Researcher: A tryptophan sits in a loop of this site, between a phenylalanine and a leucine. It belongs to our target, an S-protein homolog from Liquidambar formosana: MGPWHGYVLFFLLALSLTQSSVTASIFRKKHHVFIENGLDNYTLQAHCKSKDDDLGLHAIPPKGLFQWHFYGNFWLTTLFFCNTWWHSGQRVFDVYDMRNRELCNYCNYADCHWRAANDGVYLYNYENSSYMKMYEWVK

The starting binder is a nanobody: EVQLVESGGGLVQAGESLRLSCAASGSLANADVVGWYRQPPGKQREGVAAISSDGIIKYAESVKGRFAISKANAKNTVYLQMNSLRPEDTAVYYCKVALGGRFYWGQGTQVTVSS

The predicted pose of the binder on its target:
Amino acid sequence: MGPWHGYVLFFLLALSLTQSSVTASIFRKKHHVFIENGLDNYTLQAHCKSKDDDLGLHAIPPKGLFQWHFYGNFWLTTLFFCNTWWHSGQRVFDVYDMRNRELCNYCNYADCHWRAANDGVYLYNYENSSYMKMYEWVK
Amino acid sequence: EVQLVESGGGLVQAGESLRLSCAASGSLANADVVGWYRQPPGKQREGVAAISSDGIIKYAESVKGRFAISKANAKNTVYLQMNSLRPEDTAVYYCKVALGGRFYWGQGTQVTVSS
Repeated sequence: MGPWHGYVLFFLLALSLTQSSVTASIFRKKHHVFIENGLDNYTLQAHCKSKDDDLGLHAIPPKGLFQWHFYGNFWLTTLFFCNTWWHSGQRVFDVYDMRNRELCNYCNYADCHWRAANDGVYLYNYENSSYMKMYEWVK
Repeated sequence: EVQLVESGGGLVQAGESLRLSCAASGSLANADVVGWYRQPPGKQREGVAAISSDGIIKYAESVKGRFAISKANAKNTVYLQMNSLRPEDTAVYYCKVALGGRFYWGQGTQVTVSS
């Protein structure tokens, strides 16, 4: 089997995976979480988890971003929370919660974009296209 | 914007049946998921029954064989038939719909099952 046969096999495998995804979840919306470090020259540490996934510890440099995507569980109850900390503060909070109507509205039912700033933790509010302070740091 | 209104709750004795209805202000034909959830006193909200757009139906283990979910698209309504009710089924029951990339919740209907 030459290189052309390898290409055909690769395409067939891709189609097979696509077909499996369609039969398992015909319309499952992809959701994103973004953790942006807006601190003035400090590293932000973030440890984010759900019931089934531990995303590990991430050191986010100044102006850096940590992001991931997921598909909701069948019950549409998926929750992620993060422990975030830096030189001058710490906060544990829910970064995505499909049971929380208010949070879902702010995230436009898709993407939650969080920004750490020196004075607190902000969420981008798609309803008014602006960042909104959600939490103060615990010092 | 879809509004959901639950009805059919009430006080019943163990072993009796109730049928809950969730009336939607718009079409549910293209809903990705429609489902029933409940919050027992002092407990977190839990899934009871749900139907996905591809026709998969799931039930909580505690209600399998006793509860039946159905969707009547012509009436924009989701039903929960609850048979052989037990005191532990006492909860506020909520309907939830995933449609058009959004989630919609009703305000809930109280179900109380006395022994």

Modeller: Every structure and binding outcome here is predicted, not measured. Numbering runs sequentially along each chain, without an antibody scheme. That target loop is Phe74, Trp75 and Leu76.

Researcher: The first step is Asp32Trp, in the binder's CDR1. What does it do to target engagement?

Modeller: Engagement is predicted to weaken. Asp32 rests against the target's Phe27, but with tryptophan no reliable binding arrangement emerges, so contacts cannot explain the loss. The starting design stays.

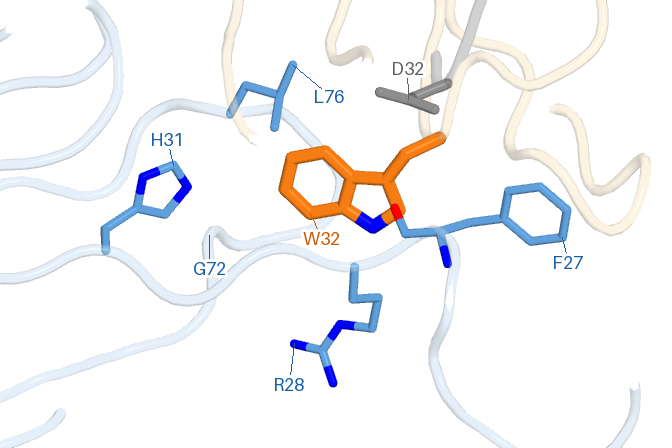
Asp32Trp near the target's Phe27 and Leu76, with the old side chain gray, the new one orange and target residues blue. Here and below, any dashes link polar atoms that lie close in one sampled model; only those that persist from model to model count as bonds in the text.

Researcher: Is Val33Leu, next door, tolerated?

Modeller: Yes, and predicted affinity improves greatly. Valine meets only the target's Leu76, while the longer leucine also reaches Phe27 and Phe74, plausibly filling a hydrophobic space between them. The binder's Asp32, Tyr37 and Phe103 gain contacts too. This becomes the current lead.

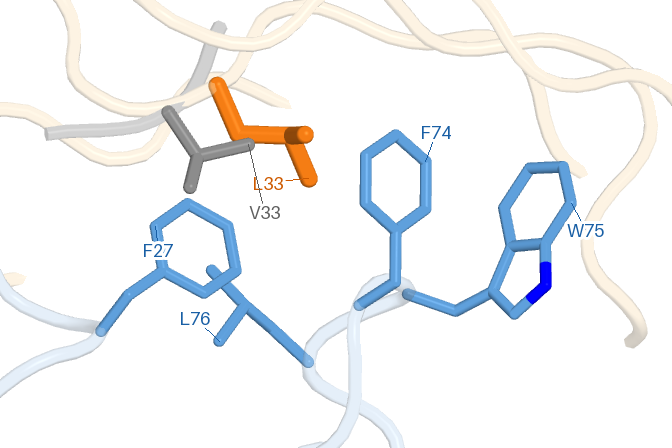
Val33Leu with the target's Phe27, Phe74, Trp75 and Leu76.

Researcher: Does Arg102Lys in CDR3 help or hurt?

Modeller: Neither, in the predictions. Both long, positive side chains lie against the target's Tyr109. A salt bridge appears between the binder's Glu1 and the target's Arg101, without evident benefit. Arginine stays.

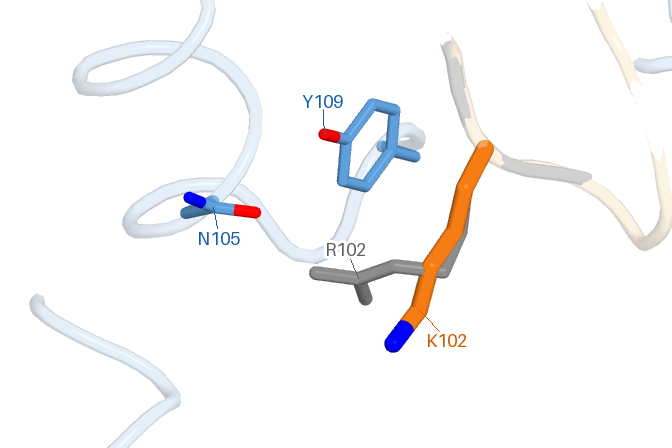
Arg102Lys beside the target's Asn105 and Tyr109.

Researcher: With Ala98Leu, also in CDR3, would the binder hold on more firmly?

Modeller: No, it is expected to hold far less firmly. Alanine only grazes the target's Ile26 and Leu76. Leucine presses against Phe27 and Leu76, but the binder's Asp32 loses its contacts with the target's Ser25 and Ile26, including a hydrogen bond to the Ile26 backbone. The added bulk may displace that stretch of target. Alanine stays.

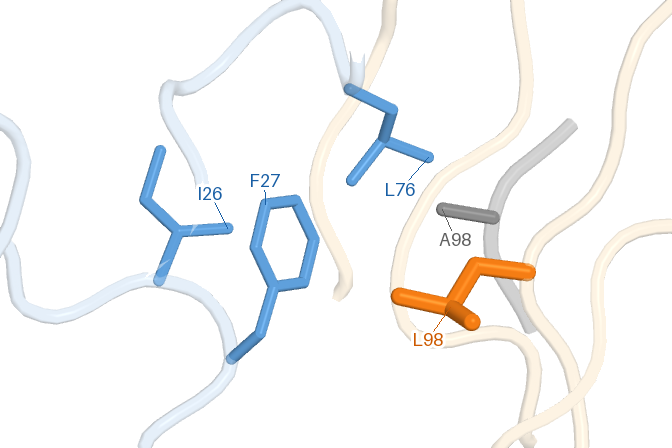
Ala98Leu with the target's Ile26, Phe27 and Leu76.

Researcher: Would Ala98Trp raise or lower binding relative to the current lead?

Modeller: Lower it sharply, by prediction, so it is dropped. Tryptophan reaches the target's Lys29, His31, Leu76 and Tyr109, yet the binder's Asp32 loses the same contacts. Touching more residues apparently doesn't compensate for crowding here.

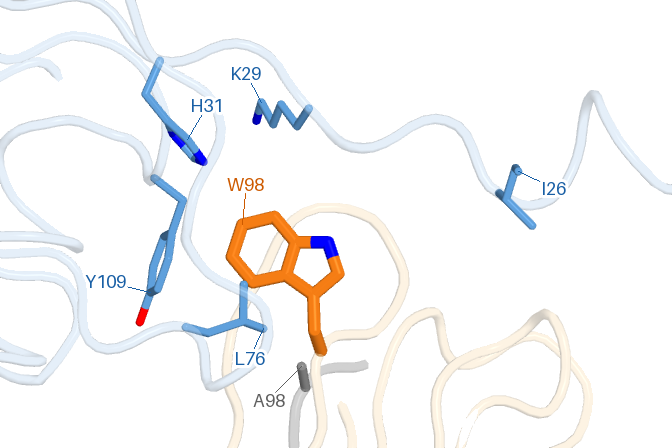
Ala98Trp among the target's Ile26, Lys29, His31, Leu76 and Tyr109.

Researcher: Would a Leu33Tyr variant bind better or worse?

Modeller: Worse, as modelled. Tyrosine keeps leucine's target partners and adds Trp75, but the binder's Tyr37 leaves the target's Thr77, and the binder's Ser52 leaves Phe74. The ring may shift its neighbours off the loop. Leucine stays.

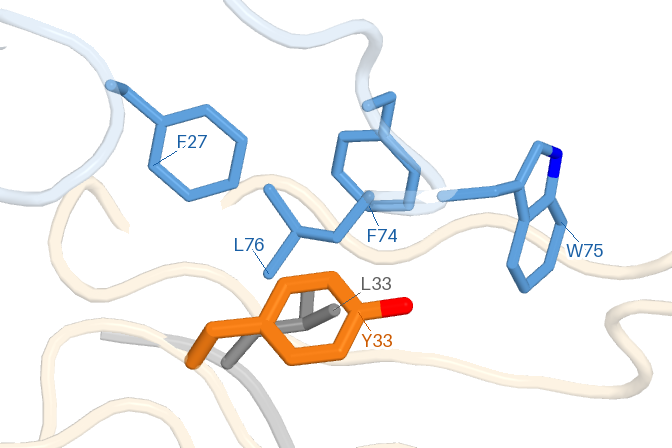
Leu33Tyr against the target's Phe27, Phe74, Trp75 and Leu76.

Researcher: What follows from Leu33Trp?

Modeller: Weaker predicted engagement, and no change of lead. Tryptophan contacts the target's Trp75 and Leu76 and hydrogen-bonds to the Phe74 backbone, but gives up Phe27. The binder's Tyr37 and Ser52 also lose their packing against the loop, again suggesting too much bulk.

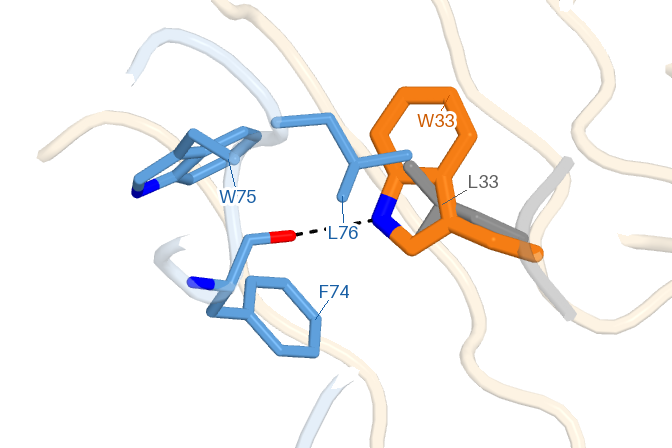
Leu33Trp near the target's Phe74, Trp75 and Leu76, with the old binder laid onto the new pose.

Researcher: Can the binder take Asp32Tyr without losing affinity?

Modeller: No, computed affinity falls. Tyrosine trades aspartate's Ser25 and Ile26 contacts for the target's Phe27, while the binder's Leu33 loses Phe27. The ring may compete with leucine for that surface. Aspartate stays.

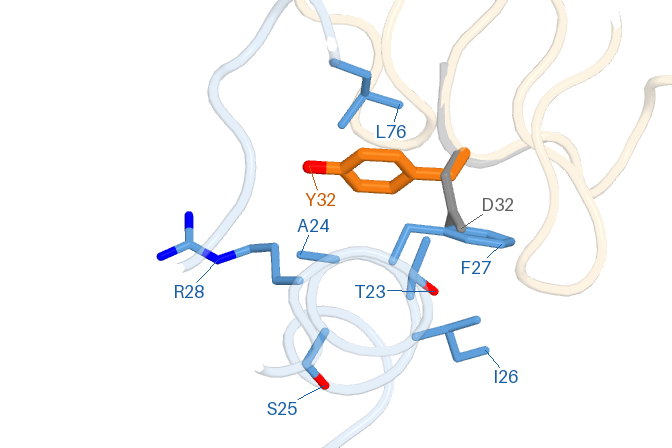
Asp32Tyr beside the target's Ser25, Ile26 and Phe27.

Researcher: Is Leu33Gln a help or a hindrance?

Modeller: A predicted hindrance, so leucine remains. Glutamine still meets the target's Phe27 and Leu76, but replaces packing against Phe74 with a hydrogen bond to its backbone. The binder's Tyr37, Ser52 and Phe103 lose contacts as well. A polar amide probably suits these oily surroundings less well.

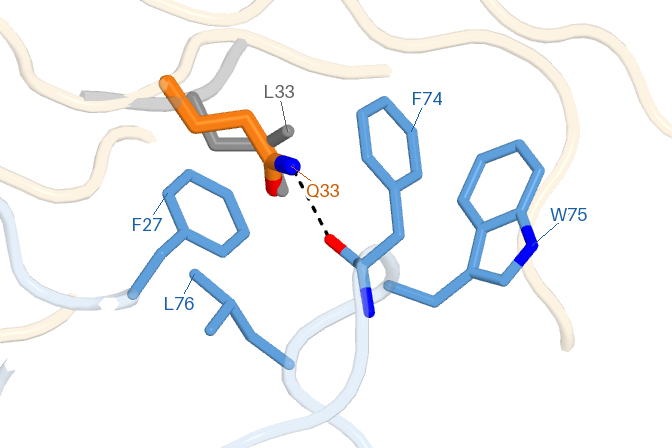
Leu33Gln with the target's Phe27, Phe74, Trp75 and Leu76.

Researcher: Would Lys96Arg, at the base of CDR3, give a firmer hold?

Modeller: Yes, a firmer one is predicted. In the current lead, lysine hydrogen-bonds to the backbone of the target's Leu76. Arginine bonds to the backbones of Trp75, Leu76 and Met98, and also lies against Leu76. Its broad guanidinium group can donate to several carbonyls at once, which likely explains the gain. This is now the current lead.

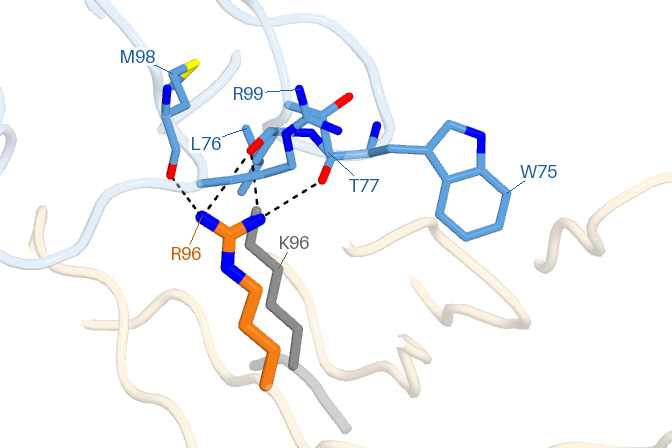
Lys96Arg with the target's Trp75, Leu76 and Met98.

Researcher: Would Ile56Leu in CDR2, with Arg102Tyr and Phe103Leu in CDR3, move binding up or down?

Modeller: Down, the predictions say, and none is kept. Leu56 sits closer against the target's Phe74, and Tyr102 keeps Tyr109 while adding a hydrogen bond to Asn108. Leu103 retains Met98 and Tyr109 but loses phenylalanine's reach to Ile26, Leu76 and Cys104. That lost packing could be the cost, though no substitution is isolated.

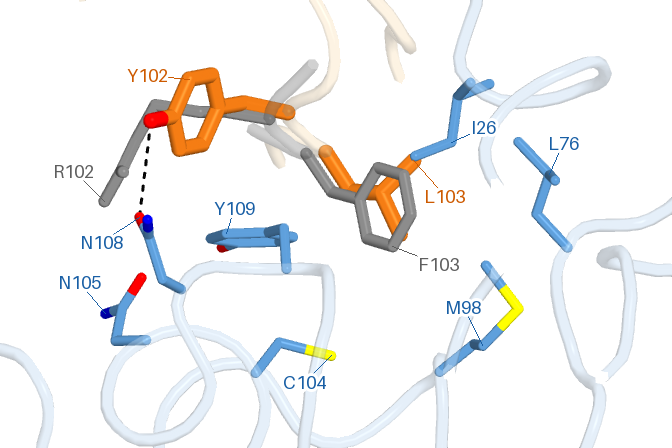
Phe103Leu and Arg102Tyr near the target's Met98, Cys104, Asn108 and Tyr109.

Researcher: How does Ala98Pro compare with the current lead?

Modeller: It is predicted to bind worse. Proline meets the target's Phe27, which the binder's Leu33 loses, and the binder's Asp32 leaves Ile26 for a salt bridge with the target's Arg28. The binder's Arg102 also nears the target's like-charged Arg101. Proline's rigid ring may reshape CDR3. Alanine stays.

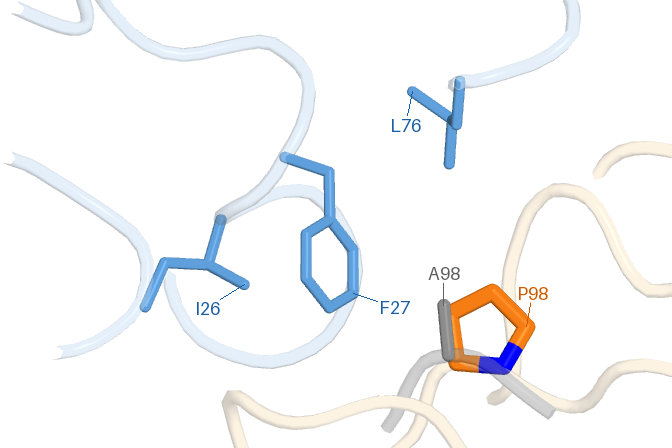
Ala98Pro with the target's Ile26, Phe27 and Leu76.

Researcher: What should we expect from Leu33Val, Ser52Trp in CDR2 and Gly101Leu in CDR3?

Modeller: Much weaker predicted engagement, so the set is dropped. Val33 merely brushes the target's Leu76. Trp52 keeps serine's Phe74 contact and adds Phe27, while Leu101, like glycine, hardly meets the target. Undoing the earlier leucine gain probably contributes, but the effects cannot be separated.

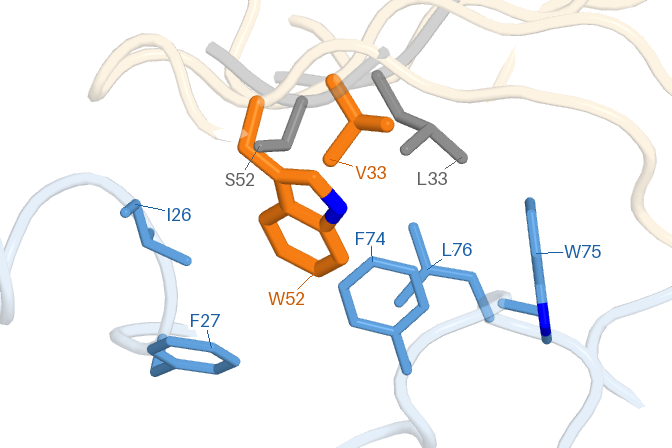
Leu33Val and Ser52Trp with the target's Phe27, Phe74 and Leu76.

Researcher: Does affinity survive Leu33Val with Val34Ala and Ser52Asn?

Modeller: No, modelled affinity drops steeply, and the current lead stands. Val33 keeps only the target's Leu76, Asn52 meets Phe74 as serine does, and position 34 has no lasting contact either way. The binder's Asp32 also loses the target's Ser25 and Ile26. Shortening residue 33 is again a suspect, though not the only one.

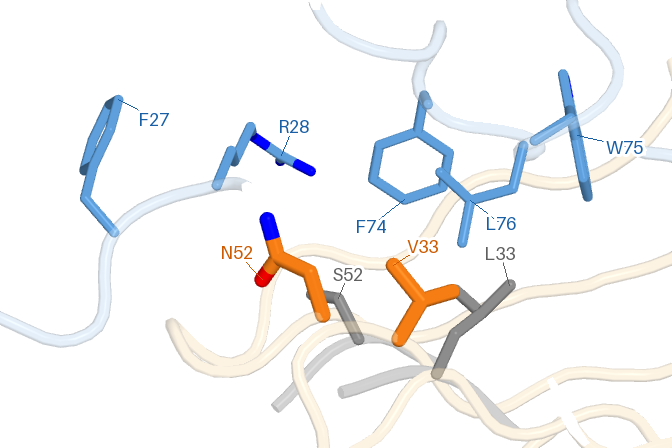
Leu33Val and Ser52Asn near the target's Phe27, Phe74 and Leu76.

Researcher: Do Ala31Val and Asp32Asn in CDR1, with Gly101Ser, help or hurt?

Modeller: They help, by prediction, and all are carried forward. Position 31 makes no steady contact before or after. Asn32 moves from the target's Ser25 and Ile26 to Phe27, and Ser101 skims Thr23 through Ile26. The binder's Gly100 now forms a backbone-to-backbone hydrogen bond with the target's Ile26, perhaps replacing the one aspartate made. The binder's Phe103 exchanges the target's Ile26 and Leu76 for Arg99 and Arg101. No single substitution can take the credit.

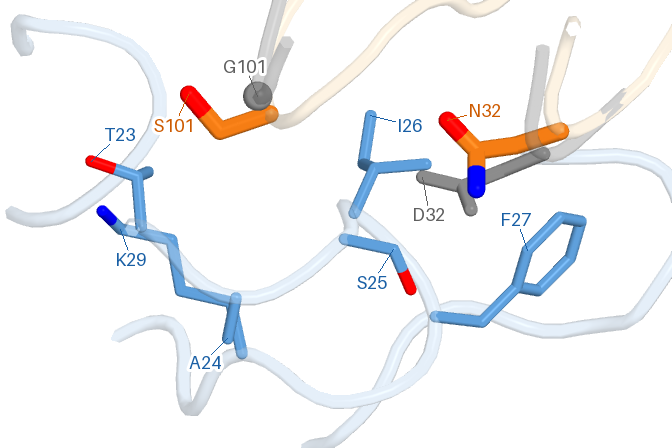
Asp32Asn and Gly101Ser along the target's Thr23 to Phe27 and Lys29.

Researcher: Would Tyr104Gly in CDR3 tighten the hold?

Modeller: No, the predicted hold is far looser. Tyrosine lies against the target's Arg101, and glycine has no side chain to offer. The binder's Asn32 also loses the target's Phe27, and Gly100 loses its bond to Ile26, suggesting that a more flexible CDR3 unsettles the wider interface. Tyrosine stays.

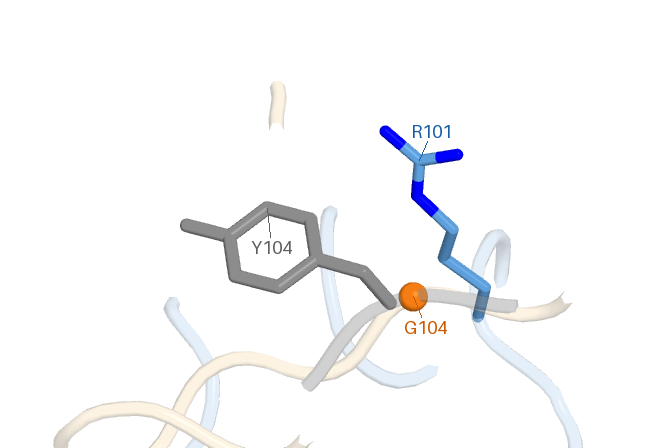
Tyr104Gly beside the target's Arg101.

Researcher: Which design comes out best overall?

Modeller: The one carrying Ala31Val, Asp32Asn, Val33Leu, Lys96Arg and Gly101Ser. It is predicted to bind far better than the start, with a confidently modelled interface: EVQLVESGGGLVQAGESLRLSCAASGSLANVNLVGWYRQPPGKQREGVAAISSDGIIKYAESVKGRFAISKANAKNTVYLQMNSLRPEDTAVYYCRVALGSRFYWGQGTQVTVSS

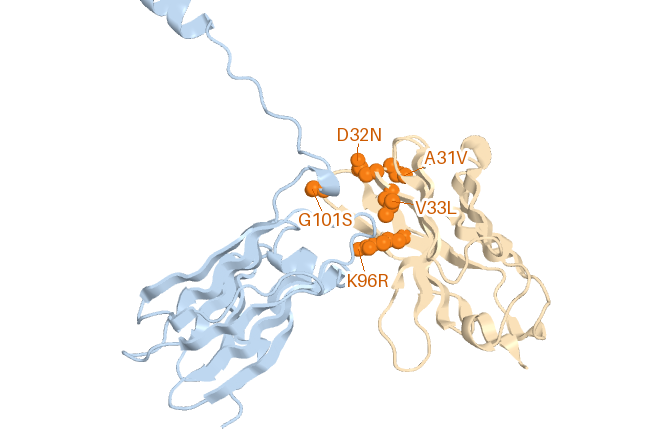
The final complex, target pale blue and binder pale orange, with side chains that differ from the start as orange spheres.

Researcher: What does this target want from a binder?

Modeller: The predictions favor a medium-sized hydrophobic side chain, leucine, at binder position 33, spanning the target's Phe27, Phe74 and Leu76. Arginine at 96 supplies hydrogen bonds to the target's backbone, while the binder's Tyr37, Ala50 and Lys58 cover the target's Trp75. The best design keeps aromatic rings at 103 and 104 against the target's Met98 to Tyr109 region, and either arginine or lysine serves at 102.

They also favor a small polar residue at 32, alanine at 98, and a hydrogen bond to the target's Ile26 backbone. They disfavor large rings at 32 or 33, valine or glutamine at 33, bulk or proline at 98, and glycine at 104.